Scientist: The target is a DUF4424 domain-containing protein from Bacteroidota: MKIFIGIFIGLMAITRIEAQPLTFYRESLNFEIDSSHFYVSGMYFLRNPNTKPGTTRILYPYVYETSQIETISVVNLLTMKKLDVLPVKKGHSFQLQVPGNDSVVLHIKYSHQHDGTRATYILTTTKFWHRPFDEADYTLRVKKGIVVEKLFLPPDTTWIDLDYIYYHWKRRNFMPESDFTIEFRPH

The starting nanobody, numbered sequentially along its chain, is: QVQLVESGGGVVQPGRSLRLSCAASGSIFLLLIMGWYRQAPGKQRELVASIRYVNGKTNYADSVKGRFTISRDNSKNTMYLQMNSLKPEDTAVYYCYADVVPPEYFEEVVSEEYWGQGTQVTVSS

This is the structural model for those sequences.
Amino acid sequence: MKIFIGIFIGLMAITRIEAQPLTFYRESLNFEIDSSHFYVSGMYFLRNPNTKPGTTRILYPYVYETSQIETISVVNLLTMKKLDVLPVKKGHSFQLQVPGNDSVVLHIKYSHQHDGTRATYILTTTKFWHRPFDEADYTLRVKKGIVVEKLFLPPDTTWIDLDYIYYHWKRRNFMPESDFTIEFRPH
Amino acid sequence: QVQLVESGGGVVQPGRSLRLSCAASGSIFLLLIMGWYRQAPGKQRELVASIRYVNGKTNYADSVKGRFTISRDNSKNTMYLQMNSLKPEDTAVYYCYADVVPPEYFEEVVSEEYWGQGTQVTVSS
């Protein structure tokens, strides 16, 4: 039985809090929309600030039913090994072990068909990690011929390269207040 | 593409110290490992020291443990090798090495190896 101990701070001499073993402190996410699909490729930076090793089960959530997710890959970039994933109703879960005073960088990619008008990536679950990102970096590329009507935030920069229009956001000390949502239409 | 720029080599007397530096630049999404290899004339290139860039964990060849220290500056993508108590057998060309994940977001994740041009270290009276 794996015990993930929630920490309760007592009234007086709480000398040590045995916290969640990992801190999720940085993400770099790339998104693509073409005529039929929404693609996600992200890097997720976590560290174990504790001296004790930790095992955590991660839930990677979707706004969609998991049966709609066509391809998922989870790779530990420090070992270059694929992690086994288990589907749940609206997400995938996987187990992550990190030695004390160590780090992990995960690469997660997936795709699904879109309805021609809207795509959503959940950002607001960052609240469950109890701290803002030190750094968050987002890039969206949209195939030419698709008209973007609304983005979750105004982009910092926009450019065109080959068959795509790119939108970029960089944030520091960032707690997302809404999900990453793109509203669009075909032309 | 990534470039590695080395500095700090030279000629020193036995027992003295040198500090090597290596700066990485270019299209780098994630530095995995940086390190130093050396090659003496007529010998195979051998690992001297390496550092895992994300967590700072180090690895050393037995012949340099206790004398050499590898470190990093995360803000500059720069790695250092402090070489103390140098011996004549430390004479070699020292090569900076990096294992890098480039920004290939929707393809299979791969790492790529990059090498510096080498810097000569000579320990002699």

All structures and changes in binding here are predicted rather than measured.

The binder's Y105, in CDR3, makes a backbone hydrogen bond to target S41. Is the Y105Q variant better, worse or the same?

Colleague: About the same in the prediction, so the starting design remains the incumbent. Glutamine keeps that bond and adds one to target R141, which may only repay the cost of displacing water.

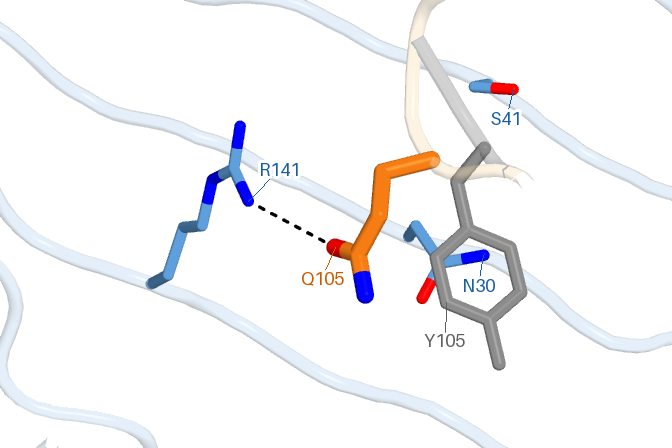
Y105Q near target N30, S41 and R141, with the old side chain gray, the new one orange and target residues blue. Only one of the repeated predictions is pictured each time, with dashes for its possible hydrogen bonds; the discussion ignores those that don't recur across predictions.

Scientist: In CDR1, F29 rests against target S28 and M43. Is F29L likely to harm binding?

Colleague: No, it is predicted to be neutral, and the incumbent stays. Leucine loses target S28 but still covers M43, apparently enough to stand in for the ring.

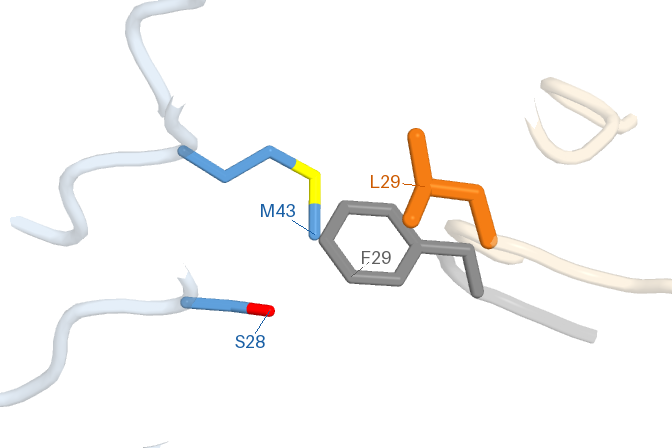
F29L beside target S28 and M43.

Scientist: If the binder carried F29R instead, would binding get stronger?

Colleague: Yes, it is predicted to, and this becomes the incumbent. Arginine lies against target M43 and N30 and hydrogen bonds to the backbones of S28 and S41 and the S41 side chain. Its long stem probably replaces the ring's packing while its tip reaches polar groups that phenylalanine and leucine cannot satisfy.

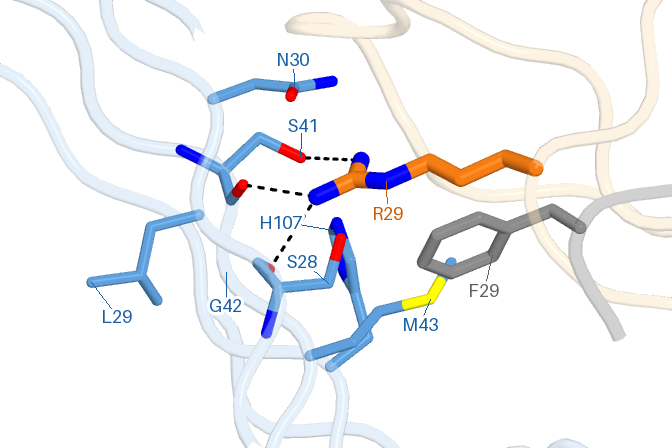
F29R among target S28, N30, S41 and M43.

Scientist: Back at binder Y105, with its backbone bond to target S41, does binding go down after Y105P?

Colleague: No, predicted binding goes up, and P105 joins R29 in the incumbent. Proline retains the bond and adds contact with target N30. Its restricted backbone may also help hold CDR3 in a suitable shape.

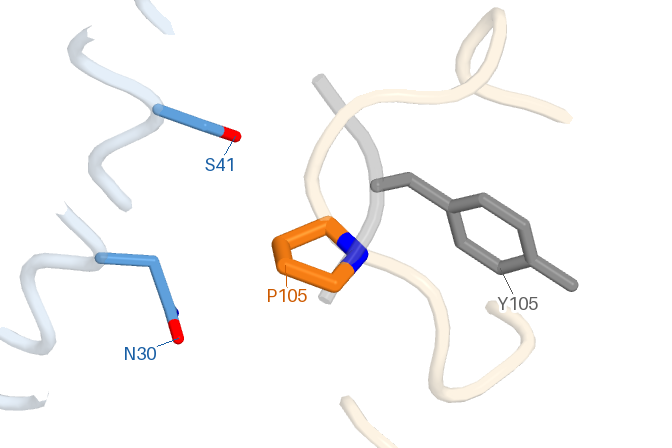
Y105P beside target N30 and S41.

Scientist: Besides those P105 contacts, binder N55 hydrogen bonds to target D102 and touches S103, while binder E104 forms a salt bridge with target R141. Do N55Y, E104Q and P105N together hurt or help?

Colleague: They hurt predicted binding greatly. Tyrosine spreads over target R47, N101, D102 and S103, and asparagine bonds to R141, but glutamine only grazes N30. The salt bridge is gone, as are binder R29's bonds to target S41. Those losses may outweigh the gains, though no single substitution can be blamed.

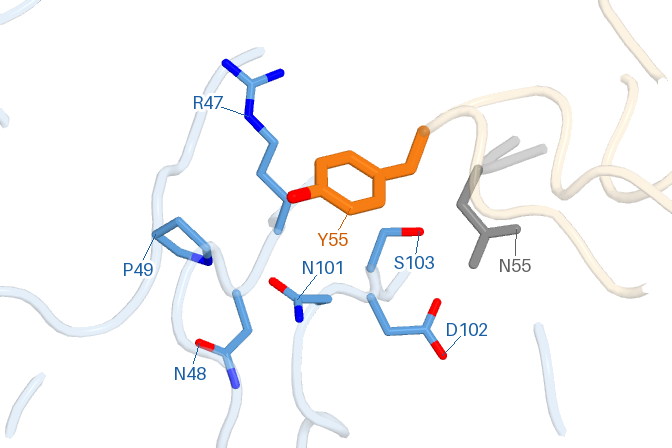
N55Y near target R47, N101, D102 and S103.

Scientist: Binder V54 touches target V105, and N55 and E104 again hold their partners. How does a variant with V54H, N55P and E104P compare with the incumbent?

Colleague: It is predicted to be far worse. Histidine reaches target Y25 and makes a backbone bond to S103, but binder P55 loses the bond to target D102, and P104 has no stable partner. Two new prolines could also strain their loops.

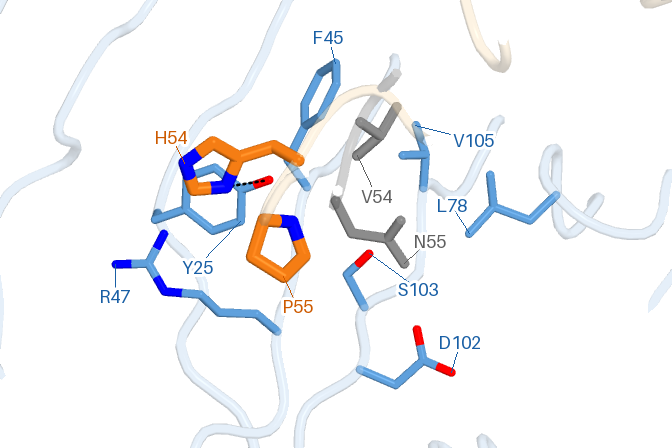
V54H and N55P near target Y25, D102, S103 and V105.

Scientist: Is E104P alone, replacing the partner of target R141, likely to be harmful?

Colleague: Yes, the predicted harm is large. Proline touches target N30, but the salt bridge disappears and neighboring binder P105 loses its hold on target N30 and S41. That suggests a distorted backbone as well as a missing charge, and could account for much of the previous result.

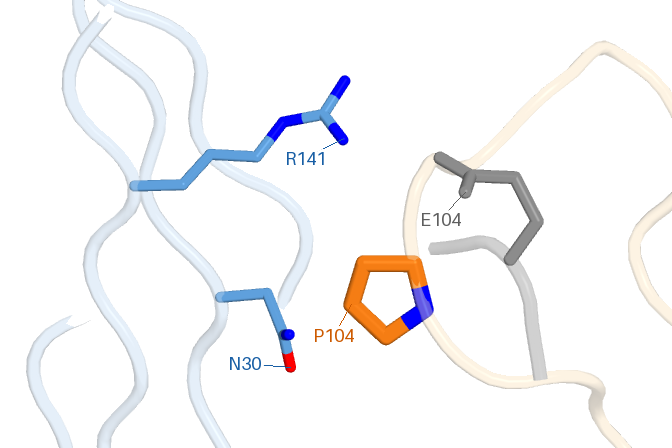
E104P beside target N30 and R141.

Scientist: Binder R52 touches target L78, and binder V54 touches target V105. In CDR3, F106 sits among target N30, F31, E32, Y39, V40, S41 and R141, with a backbone bond to K109. Would R52Y, V54P and F106I strengthen binding?

Colleague: No, it is expected to weaken sharply. The binder cannot be placed reliably on the target, so there are no contacts to explain the drop.

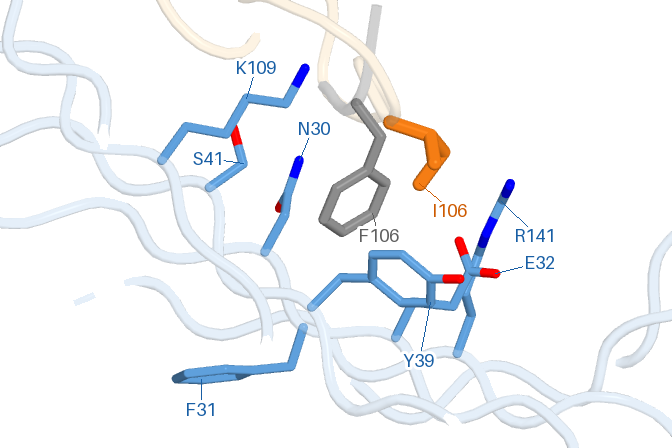
F106I with target N30, F31, E32, Y39, S41, K109 and R141.

Scientist: Binder L32 skims target L77 and L78, binder K57 forms a salt bridge with target D102, and F106 fills the site just described. Does binding fall with L32K, K57Q and F106P?

Colleague: Yes, predicted binding falls steeply. The new lysine bonds to the backbone of target L77 and leans on L78, but glutamine hardly reaches D102. Proline keeps only the backbone bond to target K109. Losing the aromatic ring is a plausible cause, though it is not isolated here.

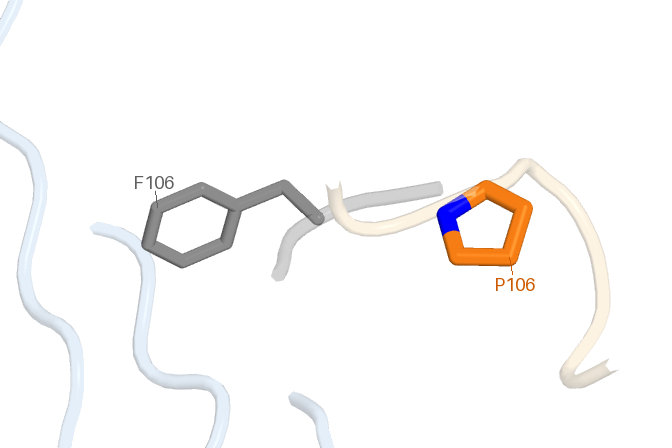
F106P, with the old binder laid onto the new pose and no target residue close enough to draw.

Scientist: Does F106V, changing only that well-surrounded ring, hurt or help?

Colleague: It hurts badly in the prediction. Valine keeps the backbone bond to target K109 but none of the packing, and binder E104 and P105 lose their contacts too. A small hydrophobic side chain seems unable to span these target strands and anchor the loop.

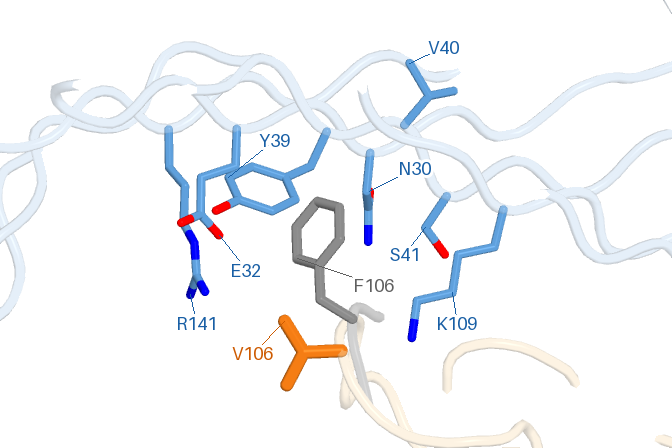
F106V with target N30, E32, Y39, V40, S41, K109 and R141.

Scientist: Binder L30 lies on target M43, F45 and V105. Is L30M better, worse or the same?

Colleague: About the same, as computed, so the incumbent keeps leucine. Methionine meets the same residues, suggesting that this nonpolar patch accepts more than one hydrophobic shape.

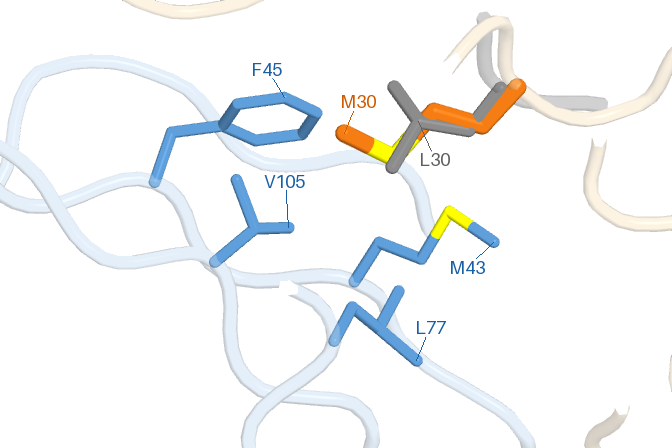
L30M against target M43, F45, L77 and V105.

Scientist: Binder V101 brushes target L77, binder V109 rests on target V75, L77 and H107, and F106 occupies its usual site. Are V101F, F106Q and V109N likely to be harmful?

Colleague: Yes, severely so in the prediction. The new phenylalanine reaches target M43, L77 and H107, but neither glutamine nor asparagine holds a lasting contact. Polar amides probably replace those hydrophobic side chains poorly, and a ring elsewhere does not compensate.

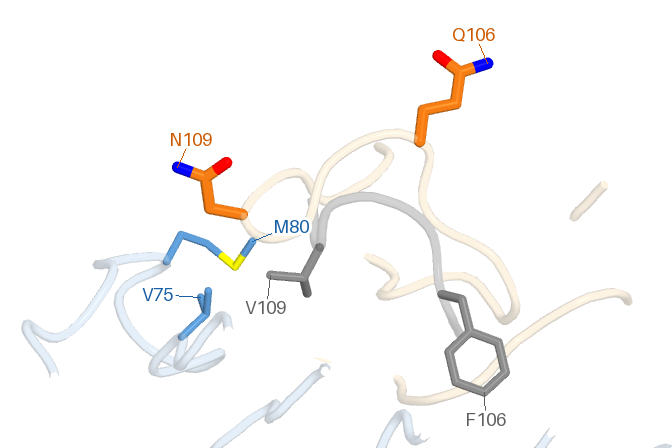
F106Q and V109N near target V75 and M80, with the old binder laid onto the new pose.

Scientist: Binder P105 contacts target N30 and S41, while binder E108 and S111 just reach target K109 and M80, respectively. Would P105R, E108A and S111T make binding stronger?

Colleague: No, modelled binding is much weaker. Arginine keeps the backbone bond but loses target N30, alanine and threonine remain marginal, and binder R29 trades its bonds to target S41 for S28. A positive charge near target R141 might be unfavorable, but the substitutions cannot be separated.

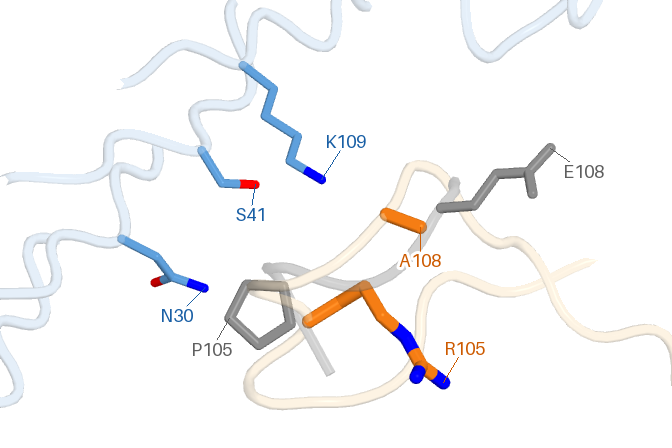
P105R and E108A near target N30, S41 and K109.

Scientist: Binder I28 has no consistent contact, L32 skims target L77 and L78, and binder P105 is as before. Does binding go down with I28M, L32K and P105F?

Colleague: No, it is predicted to rise, and all three enter the incumbent. Methionine still has no partner, lysine bonds to the backbone of target L77, and phenylalanine lies against target N30, F31, T139, R141 and Y166. Binder E104 gives up its salt bridge and gains a backbone bond to target N30. The broad aromatic contact and the lysine's bond are both plausible contributors.

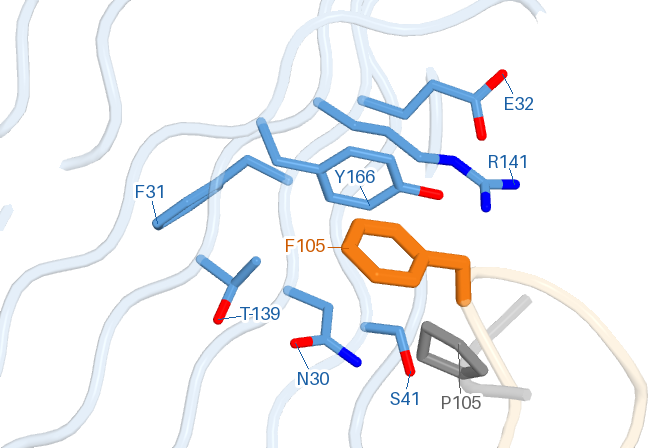
P105F among target N30, F31, T139, R141 and Y166.

Scientist: Binder E104 now bonds to target N30, S41 and H107. Binder E107 grazes target K109, which forms a salt bridge with binder E108. Do E104S, E107Y and E108D hurt or help?

Colleague: They hurt predicted binding. Aspartate preserves the bridge and tyrosine stays peripheral, but serine only brushes target N30. The lost glutamate bonds may matter, although the other substitutions could share the blame.

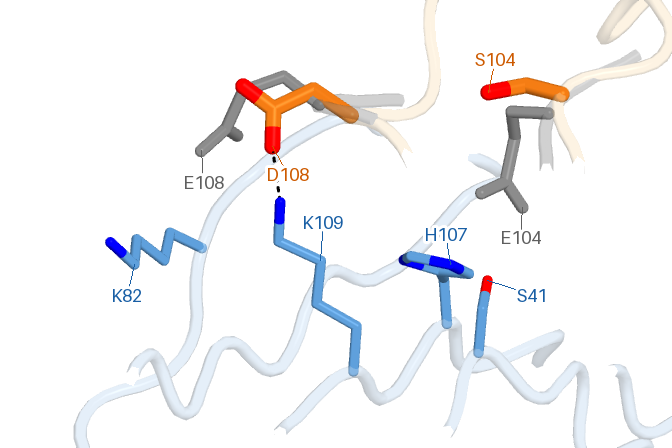
E104S and E108D near target S41, K82, H107 and K109.

Scientist: Binder L30 covers target M43, F45, L77 and V105, and binder V109 covers target V75, L77, M80 and H107. With E104 bonded as before, how do L30F, E104S and V109P compare?

Colleague: They are predicted to be about level with the incumbent, which stays. Phenylalanine adds target L78, proline keeps valine's partners, and serine this time retains the backbone bond to target N30. Serine is thus tolerable in some settings, perhaps because that bond survives or extra packing offsets its cost.

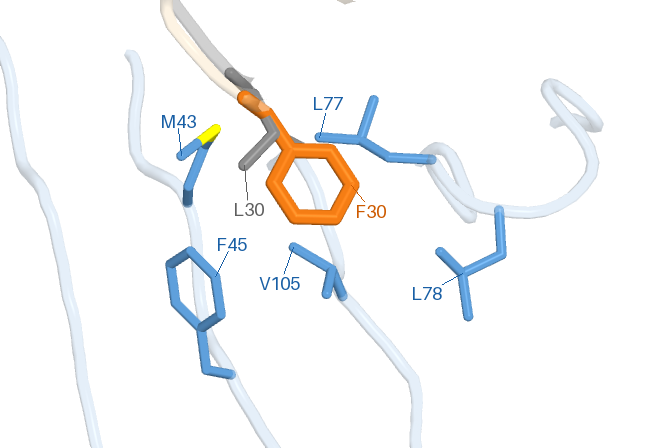
L30F against target M43, F45, L77, L78 and V105.

Scientist: Is E108D alone, shortening the partner of target K109, likely to be harmful?

Colleague: No, it is expected to be neutral, and it is not carried forward. The salt bridge persists, probably because the flexible lysine can reach either acid.

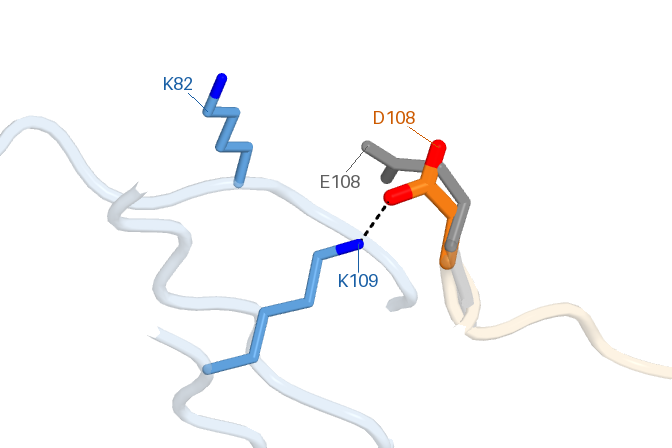
E108D beside target K82 and K109.

Scientist: Binder P103 makes no lasting contact with the target. Would P103L strengthen binding?

Colleague: No, predicted binding weakens. Leucine finds no partner either, and the salt bridges from binder R52 and E108 to target D102 and K109 are lost. Proline may be shaping CDR3 and thereby how the whole binder sits.

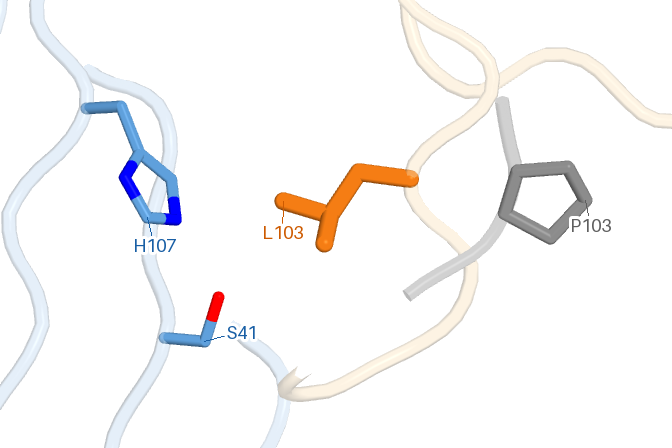
P103L near target S41 and H107.

Scientist: Which design is best overall?

Colleague: The one carrying I28M, F29R, L32K and Y105F, which has a confidently modelled interface and is predicted to bind far better than the start: QVQLVESGGGVVQPGRSLRLSCAASGSMRLLKIMGWYRQAPGKQRELVASIRYVNGKTNYADSVKGRFTISRDNSKNTMYLQMNSLKPEDTAVYYCYADVVPPEFFEEVVSEEYWGQGTQVTVSS

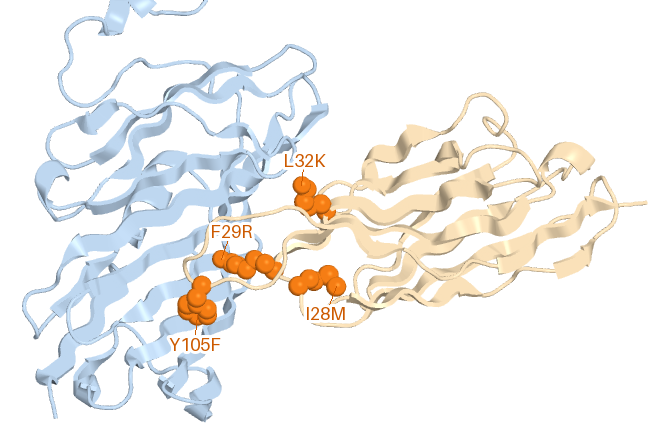
The final complex, with the target pale blue, the binder pale orange and side chains that differ from the start as orange spheres.

Scientist: What does this target want from a binder?

Colleague: The predictions favor aromatic CDR3 side chains against the target's strands. Binder F106, finally resting on target Y39, V40, K109, Y110 and S111, is the clearest case, since every variant replacing it fares far worse. Binder F105 extends that surface, though its benefit is seen only in combination. At binder position 29, arginine is favored, combining packing on target M43 with hydrogen bonds to S28 and S41.

Binder positions 30 and 109 suit hydrophobic side chains, with some freedom of shape, facing target F45, V75 and L77. Around them, the favored design has K32 bonding to the backbone of target L77, R52 and K57 pairing with target D102, and an acid at 108 for target K109. The predictions argue against shrinking the binder's F106, putting proline at 104 or exchanging P103 for leucine. Proline's value depends on its exact place in this loop, and even a residue without a target contact can be worth keeping.